Q: What surface does the binder cover on this target, the lactam utilization protein LamB from leotiomyceta?

A: It covers a strand near the target's N-terminus, a second strand from later in the chain, and the surrounding loops and helix, mixing exposed backbone with hydrophobic side chains. All structures and binding effects here are computed, not measured.

Q: The target sequence is MAGPIKHKALINVDMGEGYGNWVIGPDNDLLPLIDHANIACGFHASDPLIMMETVRNCIKHGVKIGAHPGLPDLQGFGRREMKLSADELTAITVYQVGALKGFLDREGVALHHVKPHGMLYGMCCRDYETAKAVFLGIPRGVPVFGLAGTCMEQAAKDLEMEFIAEFYADVKYDADGRVVVERKKGGWKTEDVRSRVMQQLETSSGIYFLNANNCLSPAAMLKKKEFAKP

The starting 83-residue minibinder is GEEEERIYVVNINLVFDEDGNLKAIEPPSLIPENDEAFEISYELALQVYEKMLERSKDERIRAVIEAQIRRLKRVRREYRASQ

Each design mutates the best so far, the parent sequence, with residues numbered along each chain. What do the binder mutations V9→R, P32→K and R55→W do?

A: Binder V9 pairs its backbone with target A165 and F167 and rests against F145. P32 only grazes the target, while R55 forms a salt bridge with target D35. The design is predicted to diminish binding sharply, and no reliable complex emerges. Burying a long, charged arginine or losing the salt bridge could each be responsible.

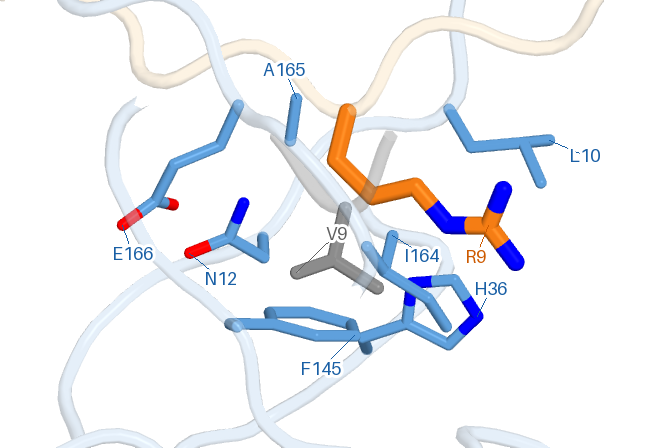
V9→R near target F145, I164 and E166, with the old side chain gray, the new one orange and the target blue. Each close-up shows one of several predicted models, with close polar atoms joined by dashes; only those that persist from model to model count as bonds in the text.

Q: What about E4→S with Y8→K?

A: E4 brushes target K6, and Y8 lies against target H7, A165 and F167. This design ranks lower. The binder shifts and S4 gains a backbone hydrogen bond, but the new lysine keeps only H7 of those three packing partners, probably a poor substitute for a broad ring.

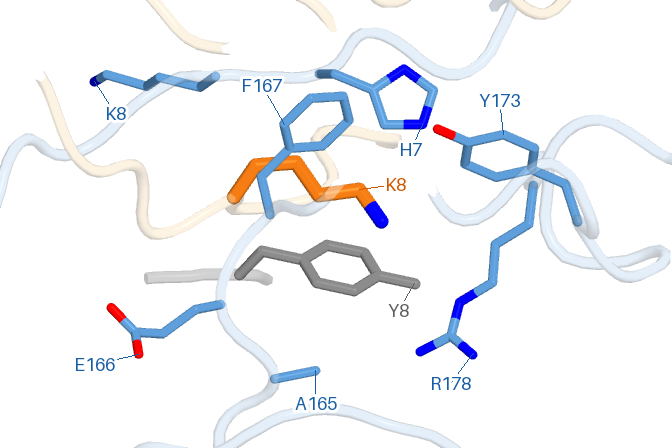
Y8→K beside target H7, A165 and F167.

Q: And N34→F with V48→F?

A: N34 hydrogen-bonds to the backbone of target W188, and V48 touches target I11. The pair is predicted to diminish binding. F34 reaches target V193 and R194, and F48 keeps I11, but binder V9 loses a backbone bond. The added bulk may push the binder out of position.

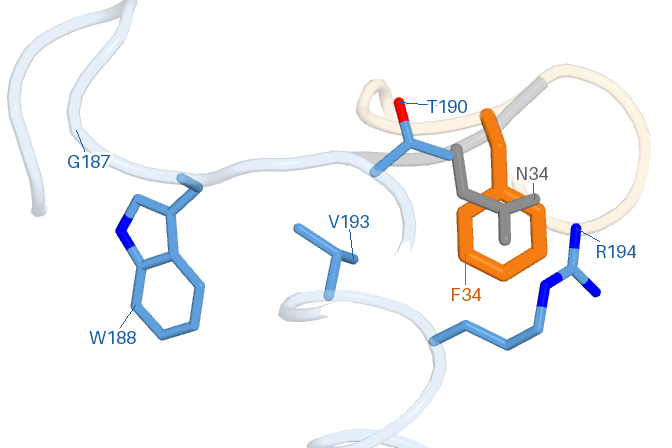
N34→F near target W188, V193 and R194.

Q: How do I7→M, D58→H and I61→N fare?

A: I7 rests on target L10, D58 sits near the like-charged target D29, and I61 skims target D29 and L33. Together they rank lower. M7 adds target K8, but H58 and N61 find no stable partner. The binder also shifts and loses packing on target V13 and P26, which may outweigh relieving the repulsion.

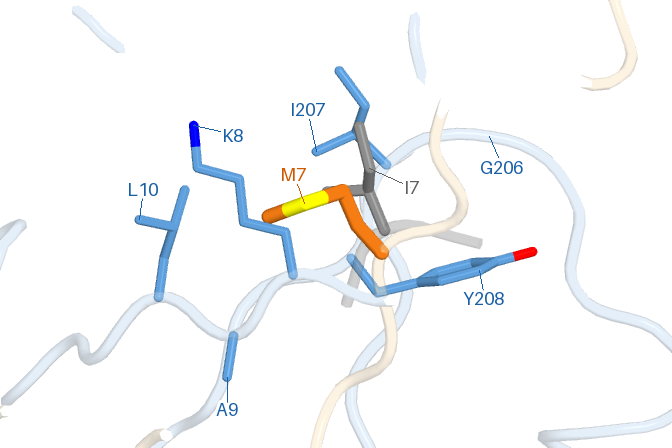
I7→M beside target K8 and L10.

Q: What happens with I31→A and E33→G?

A: I31 touches target F167 and V193, while E33 lies on target W188 and forms a salt bridge with R196. The ranking is essentially unchanged, and the parent sequence stays. A31 settles against target A169 and G33 has no lasting contact, suggesting that this loop's original contacts are dispensable.

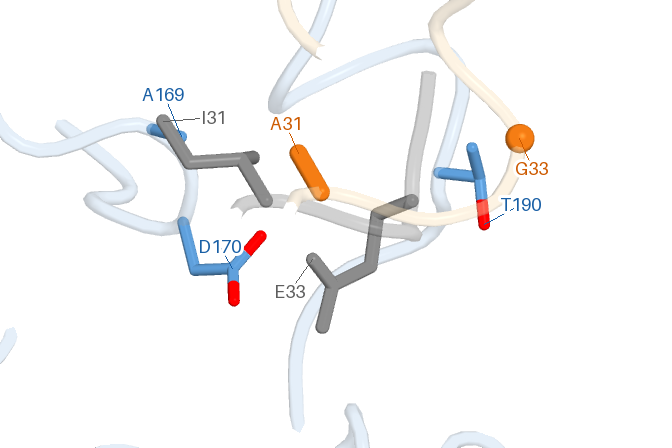
I31→A and E33→G near target A169, D170 and T190, with the old binder overlaid on the new pose.

Q: And I12→K with E43→Q?

A: I12 nestles against target I11 and V13, while E43 has no regular partner. These mutations are predicted to diminish binding. K12 gains a backbone bond to target N12 but loses V13, and Q43 stays free. A charge probably suits this hydrophobic patch poorly.

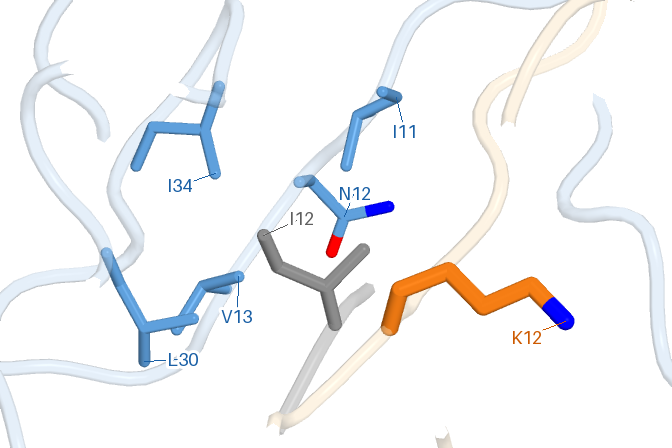
I12→K among target I11, N12 and V13.

Q: What comes of V9→A, N11→Q and A37→S?

A: V9 touches target F145, I164 and E166, N11 hydrogen-bonds to target N12, and A37 makes no lasting contact. The design ranks higher and becomes the parent sequence. The new alanine keeps its backbone pairing, and Q11 reaches target K115. The binder shifts, and its second strand now pairs with target G206 and Y208. A smaller residue 9 may allow this seating, though no mutation is tested alone.

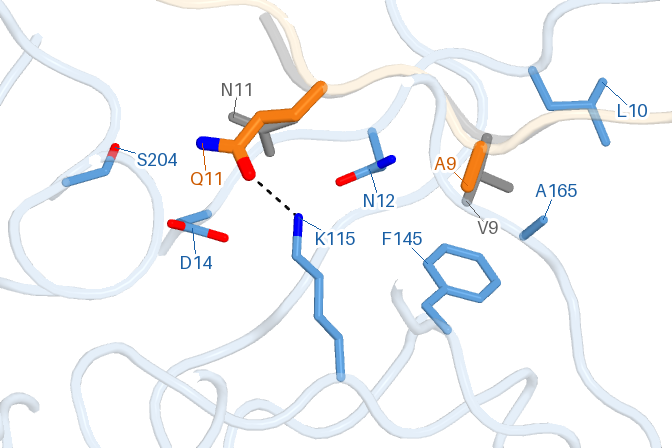
V9→A and N11→Q near target N12, K115 and F145.

Q: What do I31→V and V48→D do?

A: I31 now lies against target D170 and W188, and V48 against target I11. Predicted binding diminishes greatly, leaving no trustworthy pose. Since position 31 tolerated alanine, the likelier cause is aspartate's charge pressed against a hydrophobic residue.

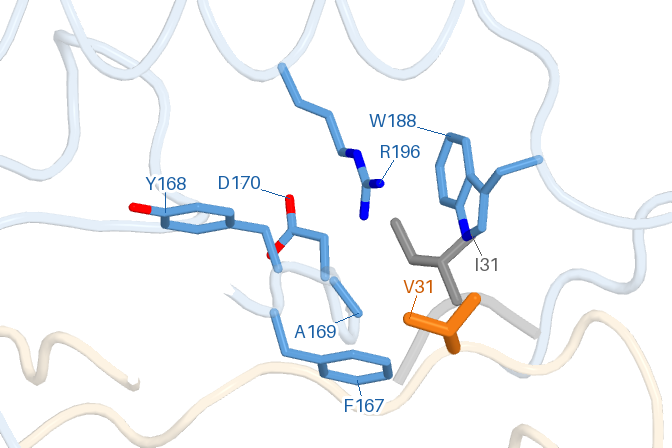
I31→V near target D170, W188 and R196.

Q: And Y8→M with F16→N?

A: Y8 contacts target H7 and F167. F16 covers target P26, I207 and F209, and its backbone pairs with Y208 and L210. The result ranks lower. M8 keeps similar packing, but N16 makes only glancing contacts and binder L14 loses its backbone bonds. The F16 ring probably helps anchor the second strand.

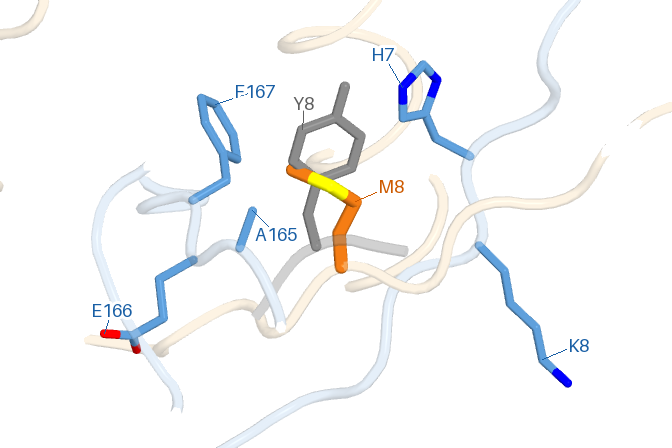
Y8→M beside target H7, A165 and F167.

Q: What about S56→W and R80→Q?

A: S56 just reaches target L33, and R80 has no consistent contact. This pair is predicted to diminish binding. W56 does lean on L33 and Q80 stays free, while a few contacts change elsewhere. The contacts offer no clear explanation.

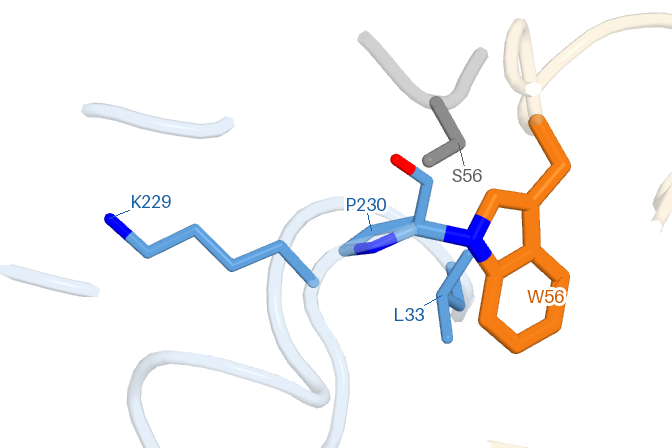
S56→W near target L33, K229 and P230.

Q: How do L14→F and D58→N turn out?

A: L14 touches target P26 and L30, and D58 still faces target D29. They are predicted to boost binding, and both enter the parent sequence. F14 extends the packing to target V13, I34 and I207, while N58 hydrogen-bonds to D29. Fuller hydrophobic packing and a repulsion turned into a hydrogen bond may both contribute.

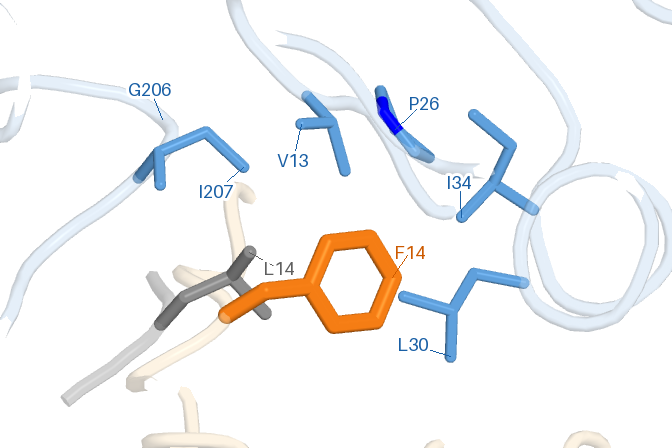
L14→F among target V13, P26, L30, I34 and I207.

Q: And E5→K, N13→D and E26→P?

A: E5 lies against target K8, N13 against target G206 and Y208, and E26 grazes target L216. This combination ranks far lower. K5 loses its contact, D13 keeps its neighbors, and P26 touches target Y173. Lysine may be repelled by target K8, and proline may disrupt the binder's third strand by removing a backbone hydrogen-bond donor.

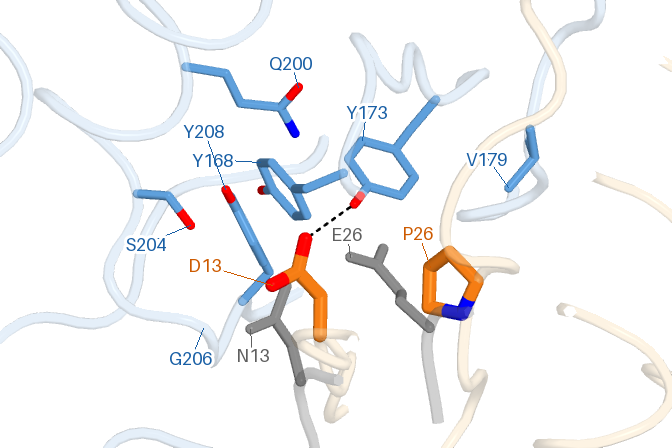
N13→D and E26→P near target Y173, G206 and Y208.

Q: What follows from L30→W, Q47→V and I61→E?

A: Binder L30 skims target D170, Q47 hydrogen-bonds to the backbone of target H7 and A9, and I61 rests on target D29 and L30. The design is predicted to diminish binding severely. W30 gains target W188 and R196, but V47 cannot make side-chain hydrogen bonds, and E61 moves to target L33. The lost bonds and an acid near D29 are plausible costs.

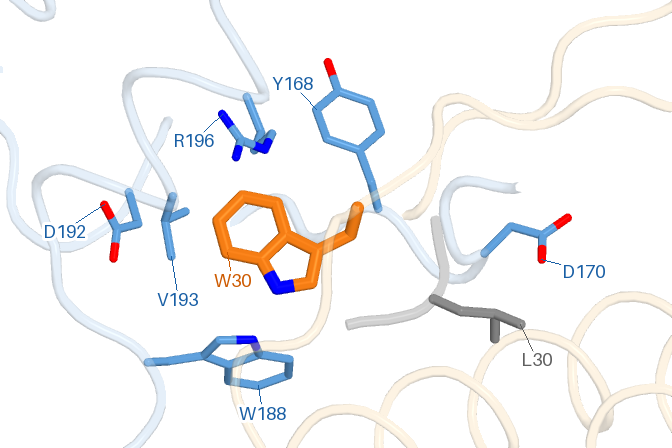
L30→W near target D170, W188 and R196, with the old binder overlaid on the new pose.

Q: What about E3→D, F14→L, Q47→M and Q83→L?

A: E3 brushes target K6, F14 fills its hydrophobic patch, Q47 bonds to target backbone, and Q83 bonds to target R183. The design ranks lower. L14 packs only against target P26, M47 trades hydrogen bonds for contact with target H7, and D3 and L83 touch little. The losses at 14 and 47 seem the likeliest causes.

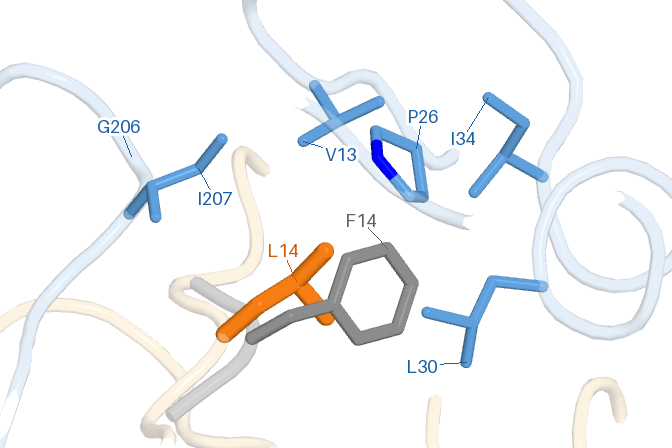
F14→L among target V13, P26, L30 and I34.

Q: And I7→E, Y8→R, P27→S and S29→W?

A: I7 touches target L10, Y8 target H7, A165 and F167, P27 grazes target Y173, and S29 meets target D170. Predicted binding diminishes. R8 bonds to H7 but loses A165, S27 contacts little, and W29 adds target V171 and V181. E7 places a charge against L10, perhaps at a cost.

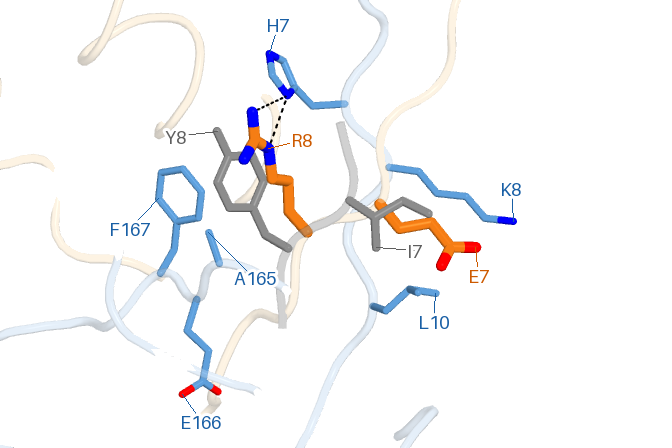
Y8→R and I7→E near target H7, L10 and F167.

Q: What do E2→D, R6→I, I12→F and F14→L do?

A: E2 skims the target's N-terminus, and R6 pairs with target K6 and K8. I12 and F14 share target V13, with F14 also covering L30 and I34. This design ranks much lower. D2 is unengaged and I6 keeps the pairing. F12 spreads onto target L30 and I34 as L14 retreats, and binder N58 loses its hydrogen bond. The ring apparently fits better from position 14, though four mutations blur the cause.

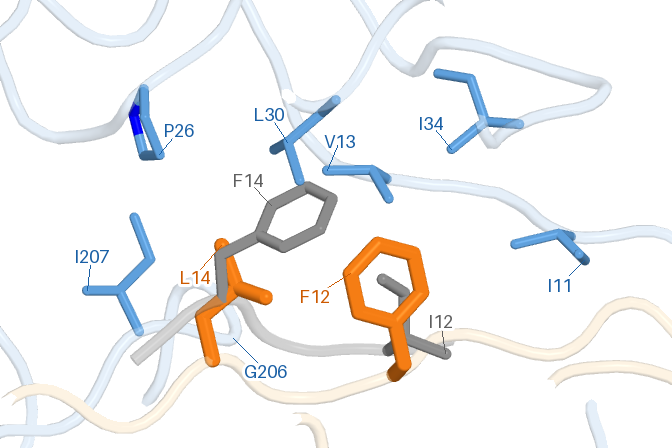
F14→L and I12→F among target V13, L30 and I34.

Q: How do I7→V, I31→A, Q47→H and R60→H fare?

A: I7 rests on target L10, I31 now only grazes target A169, Q47 bonds to the backbone of target H7 and A9, and R60 has no stable partner. The set is predicted to boost binding and becomes the parent sequence. V7, A31 and H60 change little in contacts. H47 keeps the bond to target A9 and lies against K8 and A9, while binder E43 now bonds to target H7. That network may explain the gain.

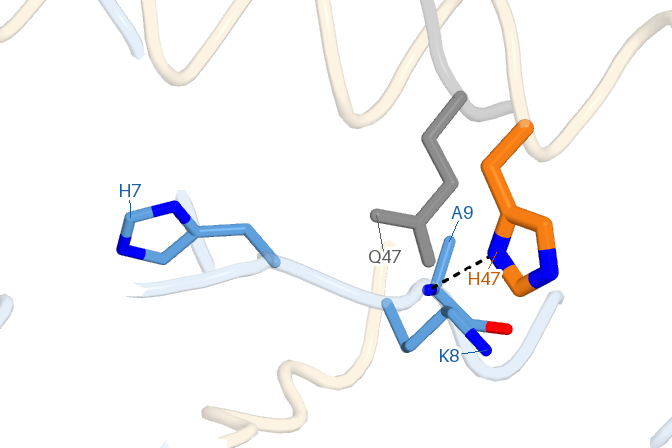
Q47→H beside target H7, K8 and A9.

Q: And I12→A with S29→P?

A: I12 touches target I11 and V13 and pairs with N12, while S29 meets target D170. The design ranks about level, so the parent sequence stays. A12 loses the packing but keeps the backbone bond, and P29 touches target A169. The backbone may matter more than side-chain bulk at 12.

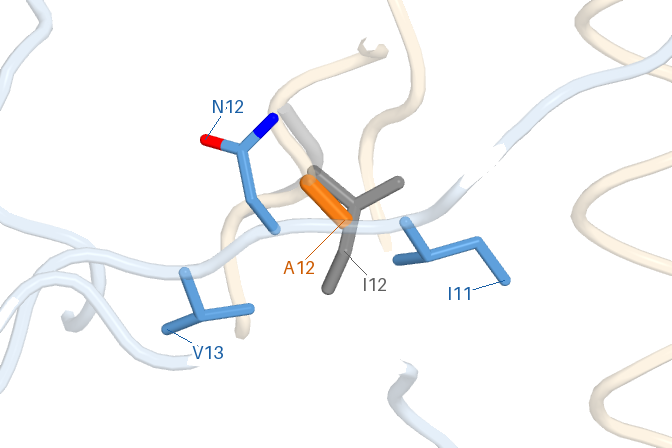
I12→A beside target I11, N12 and V13.

Q: Which design is best overall?

A: The one carrying I7→V, V9→A, N11→Q, L14→F, I31→A, A37→S, Q47→H, D58→N and R60→H. It ranks far higher than the start, and its interface is predicted with confidence.

Its sequence is GEEEERVYAVQINFVFDEDGNLKAIEPPSLAPENDESFEISYELALHVYEKMLERSKNEHIRAVIEAQIRRLKRVRREYRASQ

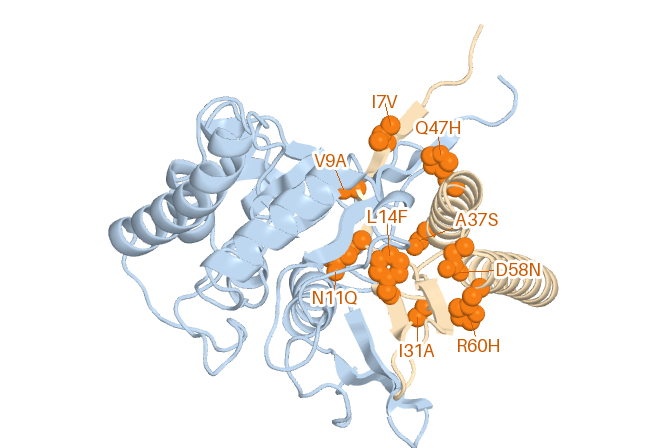
The whole final complex, with the target pale blue, the binder pale orange and side chains that differ from the start as orange spheres.

Q: What does this target want from a binder?

A: The predictions favor backbone pairing: binder residues 4 to 12 with target K6 to N12, residue 9 with target A165 and F167, and residues 14 and 16 with target G206 to L210. On the binder, they favor tyrosine at 8, a small residue at 9, glutamine at 11, and phenylalanines at 14 and 16 over the hydrophobic patch around target L30. The first helix does best with a hydrogen-bonding residue at 47, a compact hydrophobic one at 48 and R55 by target D35, followed by a neutral amide at 58 facing target D29.

The predictions disfavor charges at binder positions 7, 9, 12 and 48, extra bulk at 12 and 48, and proline in the third strand, while the loop around 31 tolerates trimming. Because mutations come in groups, each single-position preference remains an inference.